Engineer: The target is haloacid dehalogenase from Sulfolobales: MLTEEIKEYIDKITPKLQERFDKREKVLLIAREVIRYSGETISLSHRLKKKEAEEKYKVALQKLEELKKIIDEYPELLYGDVGTAYQEISEASIVYSMYFGEKLKTAEDLGIPEIYYILGIADAIGEMRRRVLELLRKDDKIEAENTYKMMEELYEILWTLEYPKAVVPGLRQKIDNLRRLLEETNHDLFLAHLE

The starting nanobody, numbered sequentially along its chain, is: EVQLVESGGGLVQPGGSLRLSCAASGFTFSDYRMSWVRQAPGKGLEWIGRIAYSGLTTYNPSLESLVTISRDNSKNTLYLQMNSLRAEDTATYYCARASPFSLIPFDPDGMDVWGQGTTVTVSS

The two are predicted to dock like this:
């Protein structure tokens, strides 16, 4: 009686479980492509390769749409590399907009949960230090200072989001790390002005 | 010498509005981030918000719908506009100057000059 009832239920749900396993494998592959093309977008942006960065960004966005379609059908698959993919495309979107002046895509524009977008903002601030250092190497002190001021203002916005209590998992640690990064960057600017 | 002097406090009815001013002297006002902080009777300090050099404002999320911070660098004056006031907004309101190296928007130890405060009472 009990064992027969349990077996009938398991037999009923087994095809669903098998389909979700197959979808999980596909989702992981697509998520890794989003991560890869997002990373390439960031790297090409730092090198001022606008056309190449735009090309990789468009591919990353296309793969993001494929990923979201599966997650809409199987929301329980939103973990691990899928979350990382959402965070990485958010970071790439912000870095791309910063370098090339393109209209910023929001979490709503990307169609992803805000939590990942916020973590992407924090990571993008870290990438702005790289731009400050590149500008200082070129002796472009004015644009280096402007980039640092943007880093400061974004840090204050994220800090305020977490006041008085942490509402985004993992963000507080990123904010603490960003404070040290900002202090180091400010010191780099100070040294550049001594010349 | 370096001074911050708040004004504009007083008695206001619930639902009312009030604008506080903070007159700065003895320093280059436009070079500093400025904050508003309040203290209700018998309670600790509560951060209201900060205004950066650029004019970017950041607010305590619990107060953001009630308040607007602005500055007029030509008059060396910081402003706090408060709307839809409630009894719990009764407090002494302080303006404070952030130390140049203080990155944290609300850190009382990072504020190097404080005004004496102005009292706002919200009562029917």
């Amino acid at each position: 009686m009990l064992t027969e009832e349990i077996k009938e239920y398991i037999d009923k749900i087994t095809p669903k479980l098998q389909e979700r396993f197959d979808k999980r494998e596909k989702v992981l592959l697509i998520a890794r492509e989003v991560i890869r093309y997002s990373g390439e977008t960031i790297s090409l942006s730092h090198r001022l390769k606008k056309k190449e960065a735009e090309e990789k960004y468009k591919v990353a966005l296309q793969k993001l749409e494929e990923l979201k379609k599966i997650i809409d059908e199987y929301p329980e698959l939103l973990y691990g590399d899928v979350g990382t993919a959402y965070q990485e495309i958010s970071e790439a979107s912000i870095v791309y907009s910063m370098y090339f002046g393109e209209k910023l895509k929001t979490a709503e524009d990307l169609g992803i949960p805000e939590i990942y977008y916020i973590l992407g903002i924090a990571d993008a601030i870290g990438e702005m230090r790289r731009r400050v250092l590149e500008l200082l190497r070129k002796d472009d002190k004015i644009e280096a200072e402007n980039t640092y001021k943007m880093m400061e203002e974004l840090y204050e916005i994220l800090w305020t989001l977490e006041y008085p209590k942490a509402v985004v998992p993992g963000l507080r640690q990123k904010i603490d790390n960003l404070r040290r990064l900002l202090e180091e960057t400010n010191h780099d600017l100070f040294l550049a002005h001594l010349e | 010498e370096v001074q911050l002097v708040e004004s504009g406090g007083g008695l206001v009815q619930p639902g009312g509005s009030l604008r506080l001013s903070c007159a700065a002297s003895g320093f280059t006002f436009s070079d500093y981030r400025m904050s508003w902080v309040r203290q209700a009777p018998g309670k600790g300090l509560e951060w209201i918000g900060r205004i950066a050099y650029s004019g970017l404002t950041t607010y305590n999320p619990s107060l953001e719908s009630l308040v607007t911070i602005s500055r007029d660098n030509s008059k060396n004056t910081l402003y706090l506009q408060m709307n839809s006031l409630r009894a719990e907004d009764t407090a002494t309101y302080y303006c404070a100057r952030a130390s140049p190296f203080s990155l944290i928007p609300f850190d009382p130890d990072g504020m190097d000059v404080w005004g004496q405060g102005t009292t706002v009472t919200v009562s029917s």

All structures and outcomes here are computed predictions, not laboratory measurements.

Is binding worse or better with tyrosine in place of the binder's Arg33?

Analyst: Worse, by prediction. Arg33 in CDR1 forms salt bridges with the target's Glu152 and Glu156. Neutral tyrosine cannot pair with those charges, which probably explains the loss. The starting design stays as the reference, our best so far.

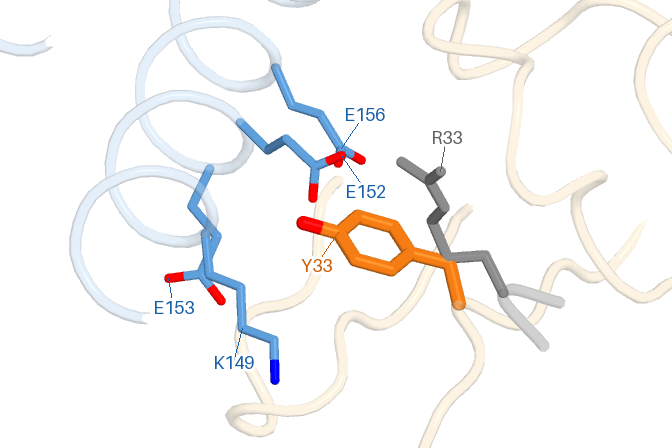
Tyrosine in place of Arg33, with the old side chain gray, the new one orange and target residues, including Glu152 and Glu156, blue. The close-ups each come from a single predicted structure, whose polar contacts are dashed; the discussion ignores those that don't recur across predictions.

Engineer: Would leucine in place of Phe101 and lysine in place of Pro105, both in CDR3, be a step backward?

Analyst: Yes, predicted binding worsens. Phe101 only grazes the target's Asn186, while Pro105 rests against its Glu156 and Trp159. Losing proline may loosen the loop, but the variant has no reliable pose, and either replacement could be responsible.

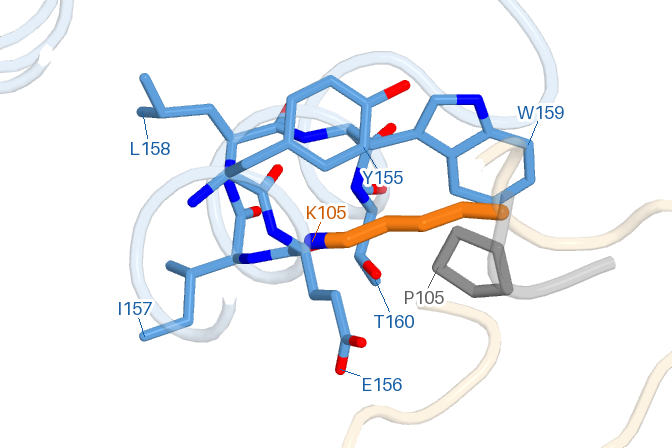
Lysine in place of Pro105, laid onto the earlier design's pose near target Glu156 and Trp159.

Engineer: Any penalty from tyrosine in place of Leu103, glutamine in place of Ile104 and phenylalanine in place of Pro105?

Analyst: Yes, a predicted penalty. In CDR3, Leu103 meets target Glu152 and Leu182, while Ile104 and Pro105 both lie against target Trp159. Two added rings and a polar amide may upset that fit, though their effects cannot be separated.

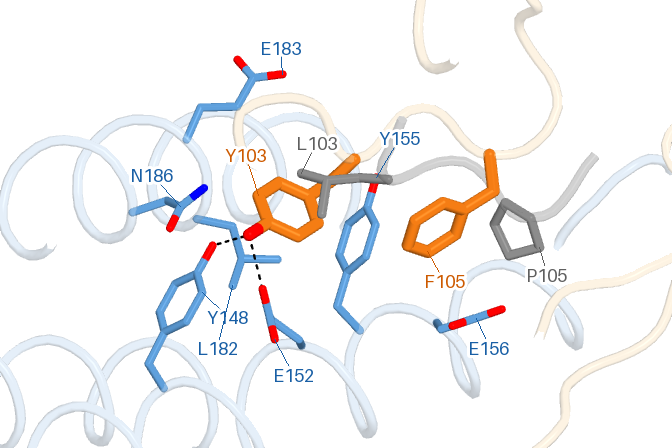
Tyrosine in place of Leu103 and phenylalanine in place of Pro105, near target Glu152, Glu156 and Leu182.

Engineer: Is binding worse or better with threonine in place of Ala52 in CDR2?

Analyst: Neither; it is predicted to be about the same. Alanine just brushes the target's Glu156. Threonine adds a hydroxyl and a methyl group, but where they settle is uncertain. The reference stands.

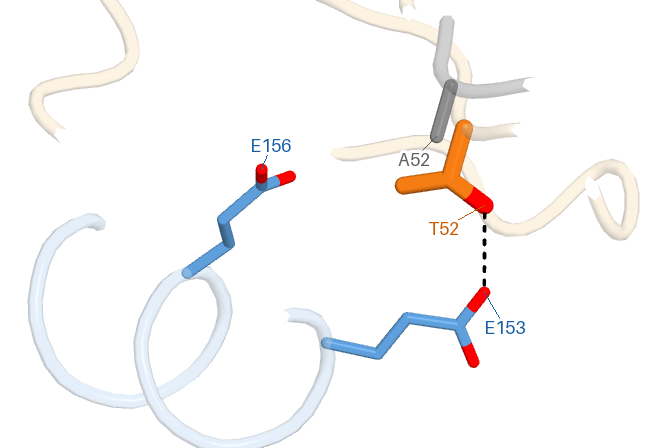
Threonine in place of Ala52, near target Glu153 and Glu156.

Engineer: Would tryptophan in place of Ile104 set this binder back?

Analyst: Yes, modelled binding weakens. Isoleucine fits against the target's Trp159 and Arg179. No dependable pose emerges for the variant, but the much larger indole may not fit that space.

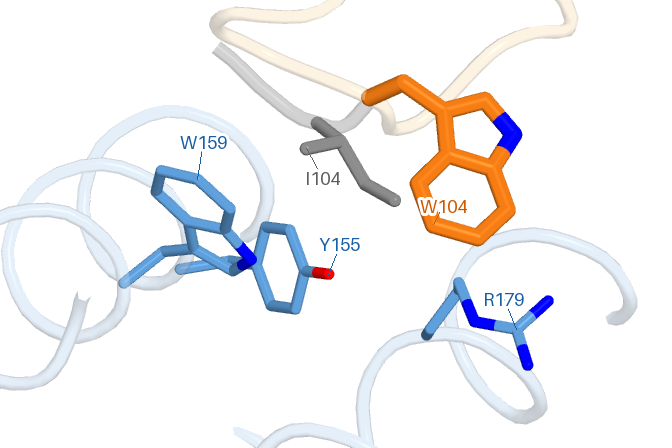
Tryptophan in place of Ile104, near target Trp159 and Arg179.

Engineer: Any penalty from serine in place of the binder's Ala52?

Analyst: None; it's a predicted bonus, and this becomes the reference. Serine sits against the target's Glu153 and hydrogen-bonds to it, which alanine's methyl cannot do. Threonine also has a hydroxyl, so its extra branch may cancel the benefit.

Elsewhere, binder Tyr53 gains contact with target Lys149 and a hydrogen bond to target Glu152. Binder Leu103 reaches target Tyr155, while framework Asn60 loses touch with target Tyr163.

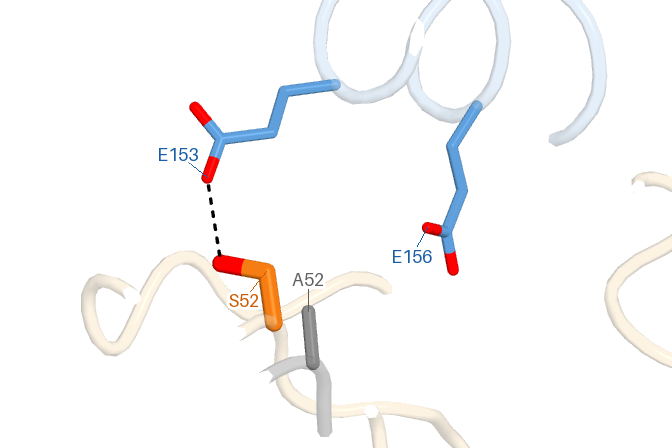
Serine in place of Ala52, near target Glu153 and Glu156.

Engineer: Is binding worse or better with lysine in place of the binder's Ile104?

Analyst: Far worse, in the prediction. A branched hydrophobic group against the target's Trp159 gives way to a positive charge that could lie near its Arg179. Repulsion and poorer packing are plausible causes, although the new arrangement is unresolved.

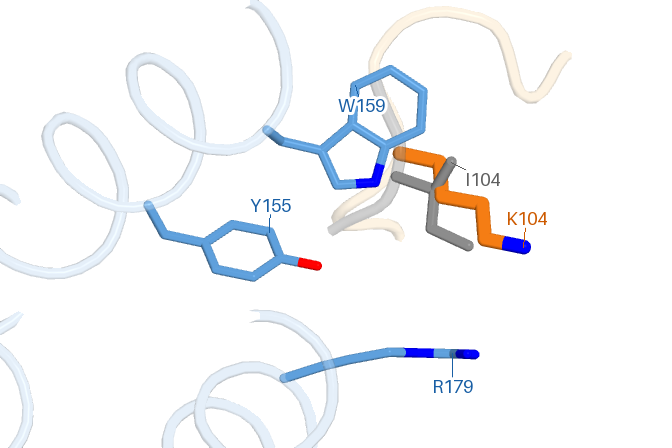
Lysine in place of Ile104, near target Trp159 and Arg179.

Engineer: Would threonine in place of Ser52, leucine in place of Phe101 and glycine in place of Pro105 be a step backward for the binder?

Analyst: Yes, predicted binding falls sharply. In the reference, Ser52 bonds to target Glu153, Phe101 now leans on target Asn186, and Pro105 meets target Glu156 and Trp159. Glycine removes proline's packing surface and rigidity, but this step cannot single it out.

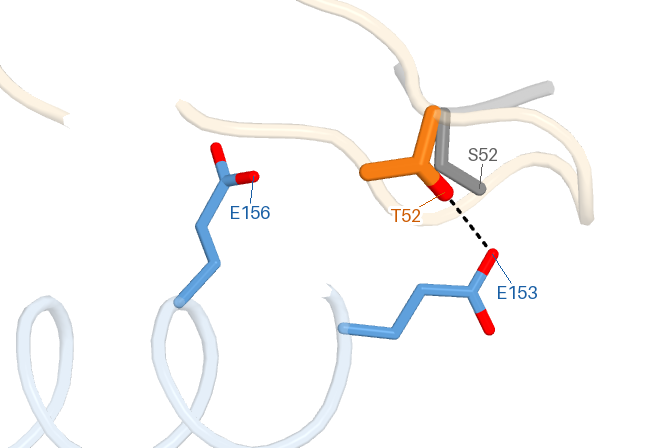
Threonine in place of Ser52, near target Glu153 and Glu156.

Engineer: Any penalty for the binder from aspartate in place of Tyr53, glycine in place of Phe101 and isoleucine in place of Phe106?

Analyst: None; it's a large predicted gain, and all three enter the reference. In CDR2, Asp53 trades tyrosine's contacts for a salt bridge with target Lys149, though it sits near the like charge of target Glu153.

In CDR3, Gly101 gives up the ring's packing and only skims target Glu152 and Asn186. Ile106 settles against target Trp159 and Tyr163, which Phe106 hardly reaches in the previous reference. A branched side chain may fit those rings better, but the credit belongs to the set.

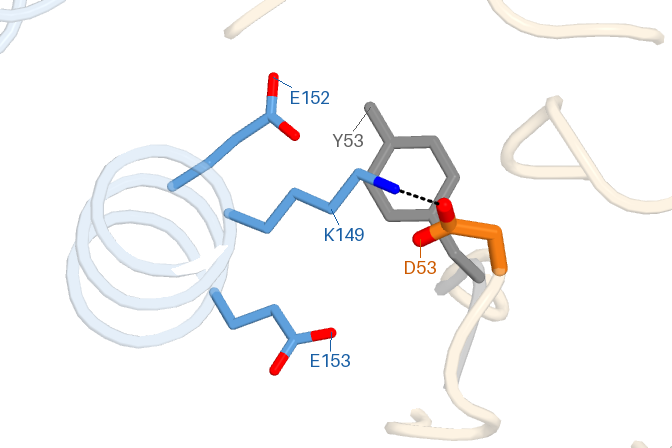
Aspartate in place of Tyr53, near target Lys149, Glu152 and Glu153.

Engineer: Is binding worse or better with tyrosine in place of Asp53 and methionine in place of Leu56, both in CDR2?

Analyst: Better, as modelled, and both carry forward. Tyr53 gives up the salt bridge but again lies along target Lys149 and hydrogen-bonds to target Glu152, with no negative charge beside target Glu153. Met56 covers target Glu153 and Ile157, as leucine does.

Binder Arg50 also gains packing against target Glu156, and binder Leu103 a backbone hydrogen bond to target Tyr155. Relief of repulsion may contribute, though neither replacement is tested alone.

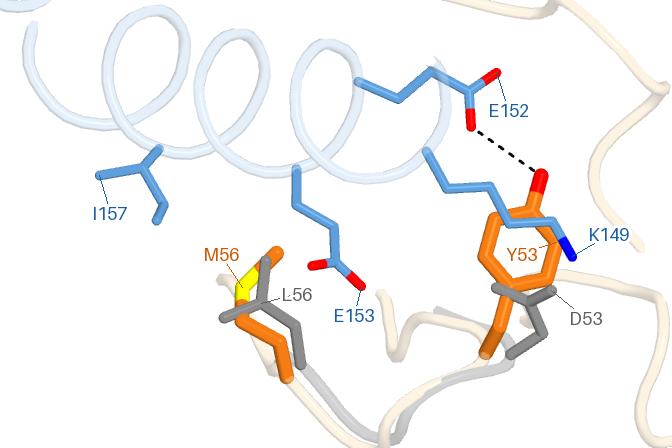
Tyrosine in place of Asp53 and methionine in place of Leu56, near target Lys149, Glu152, Glu153 and Ile157.

Engineer: Would arginine in place of Tyr53 and isoleucine in place of Leu103 set the binder back?

Analyst: Yes, computed binding is far worse. Arg53 keeps contact with target Lys149 and forms a salt bridge with target Glu152. Ile103 still meets target Tyr155, Arg179 and Leu182, but the backbone hydrogen bond disappears. Branching next to the backbone, or a positive charge beside the target's lysine, might outweigh the new bridge.

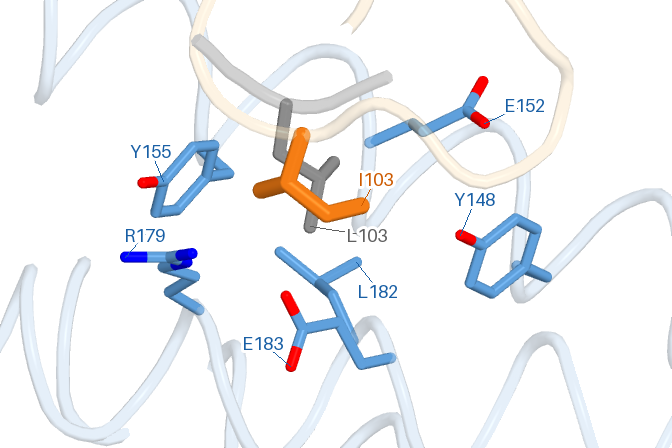
Isoleucine in place of Leu103, near target Tyr155, Arg179 and Leu182.

Engineer: Any penalty from lysine in place of Ser52 and tyrosine in place of Thr58 in CDR2?

Analyst: Yes, a heavy predicted one. Ser52 hydrogen-bonds to target Glu153, while Thr58 bonds to target Glu156 and nestles against target Ile157 and Thr160. The variant cannot be placed with confidence, but larger side chains may crowd these close contacts, however attractive lysine looks beside a glutamate.

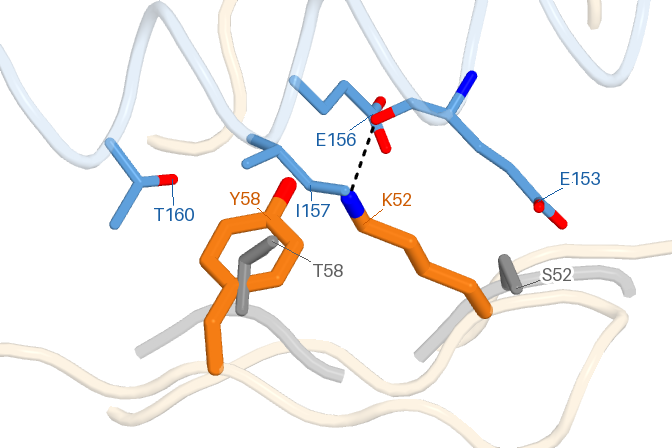
Lysine in place of Ser52 and tyrosine in place of Thr58, near target Glu153, Glu156 and Thr160.

Engineer: Does the binder fare worse or better with leucine in place of Tyr53 and isoleucine in place of Leu103?

Analyst: Far worse, by prediction. Leucine cannot supply tyrosine's hydrogen bond to target Glu152, and Ile103 may again disturb the backbone bond to target Tyr155, though no trustworthy pose shows this. Both steps with Ile103 also remove Tyr53, so the cause stays open.

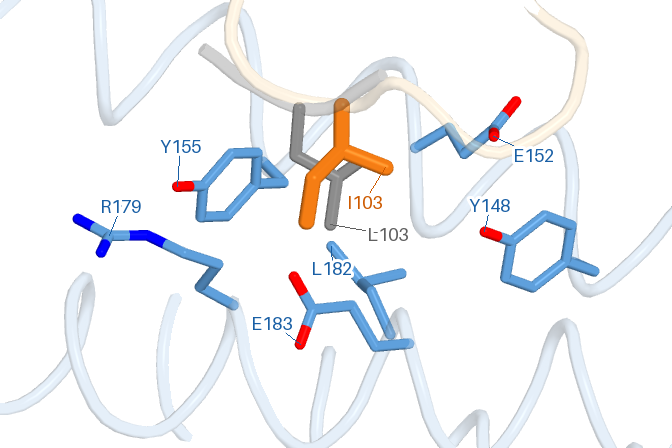
Isoleucine in place of Leu103, with target Tyr155, Arg179 and Leu182 nearby.

Engineer: Would histidine in place of Gly101 in CDR3 be a step backward?

Analyst: Yes, expected binding drops steeply. Glycine scarcely meets the target, whereas histidine hydrogen-bonds to its Asn186. Yet binder Trp47, Arg50 and Thr58 lose packing against target Tyr163, Glu156 and Thr160, respectively. The added side chain may shift the whole binder, gaining a local bond at the expense of distant contacts.

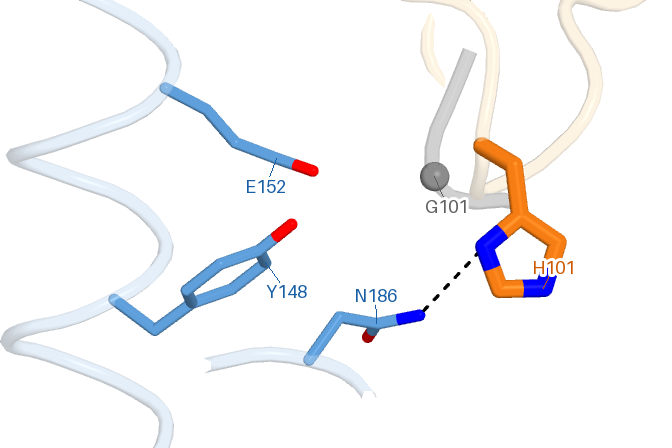
Histidine in place of Gly101, near target Tyr148, Glu152 and Asn186.

Engineer: Any penalty for the binder from phenylalanine in place of Tyr53, serine in place of Thr58 and leucine in place of Gly101?

Analyst: Yes, a large computed penalty. Phenylalanine lacks the hydroxyl for bonding to target Glu152, serine offers less surface to target Ile157 and Thr160, and leucine adds bulk where glycine has none. Any of these could matter, and the variant's pose is uncertain.

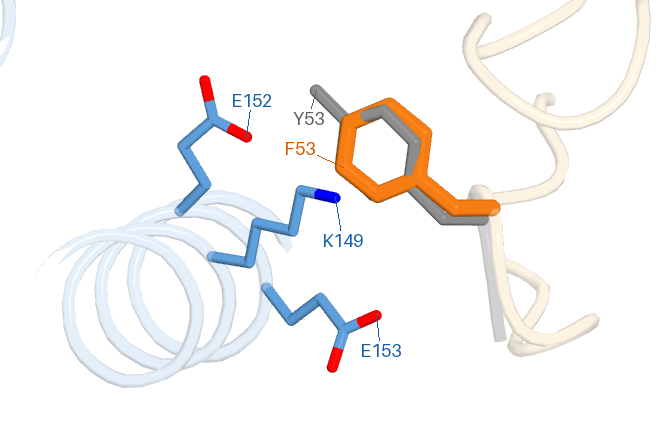
Phenylalanine in place of Tyr53, laid onto the earlier design's pose near target Lys149 and Glu152.

Engineer: Is the binder worse or better with leucine in place of Met56, valine in place of Ile104 and phenylalanine in place of Ile106?

Analyst: Far worse, as predicted. Leu56 and Val104 keep the same target partners, but Phe106 holds only target Tyr163 and loses target Trp159. Binder Arg33 gains a salt bridge to target Glu156, while that glutamate loses packing from binder Arg50 and its hydrogen bond with binder Thr58. Binder Leu103 also loses its backbone bond to target Tyr155. Together, these modest hydrophobic replacements seem to unsettle the wider interface.

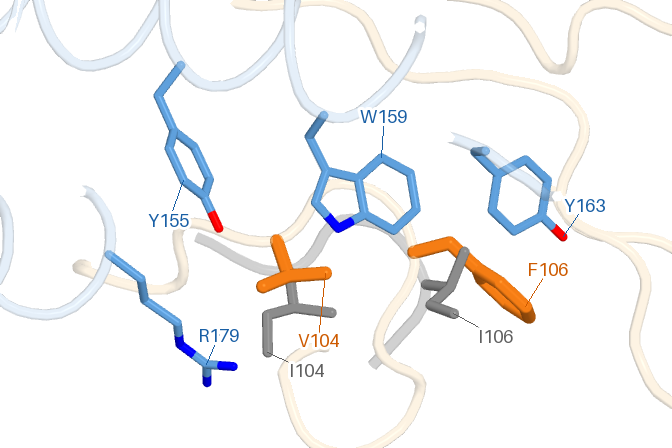
Valine in place of Ile104 and phenylalanine in place of Ile106, near target Trp159, Tyr163 and Arg179.

Engineer: Which design is best overall?

Analyst: The reference carrying serine in place of Ala52, methionine in place of Leu56, glycine in place of Phe101 and isoleucine in place of Phe106: EVQLVESGGGLVQPGGSLRLSCAASGFTFSDYRMSWVRQAPGKGLEWIGRISYSGMTTYNPSLESLVTISRDNSKNTLYLQMNSLRAEDTATYYCARASPGSLIPIDPDGMDVWGQGTTVTVSS

It is predicted to bind far better than the start, with moderate confidence in the modelled interface.

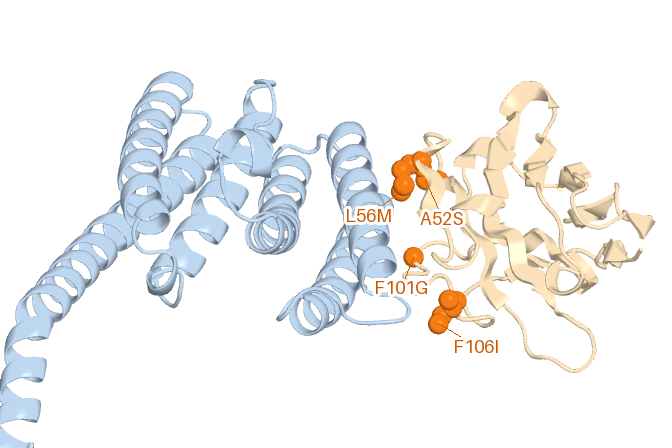
The whole final complex, with the target pale blue, the binder pale orange and side chains that differ from the start as orange spheres.

Engineer: What does this target want from a binder?

Analyst: Along the target's acidic helical stretch of Glu152, Glu153 and Glu156, the predictions favor a salt bridge from binder Arg50 and hydrogen bonds from binder Ser52, Tyr53, Ser54 and Thr58. Serine at 52 is the only replacement shown to help by itself.

They also favor closely fitted hydrophobic groups: binder Met56 on target Ile157, binder Leu103 on target Tyr155 and Leu182, and binder Ile104, Pro105 and Ile106 around target Trp159. Framework Trp47 and Pro61 help cover target Tyr163, and glycine suits binder position 101.

In the binder, they argue against tyrosine at 33, histidine at 101, and tryptophan or lysine at 104. Less directly, combined replacements caution against enlarging 52 and 58 or disturbing Leu103 and Pro105. An added hydrogen bond or salt bridge is not enough for a predicted gain when the surrounding fit suffers.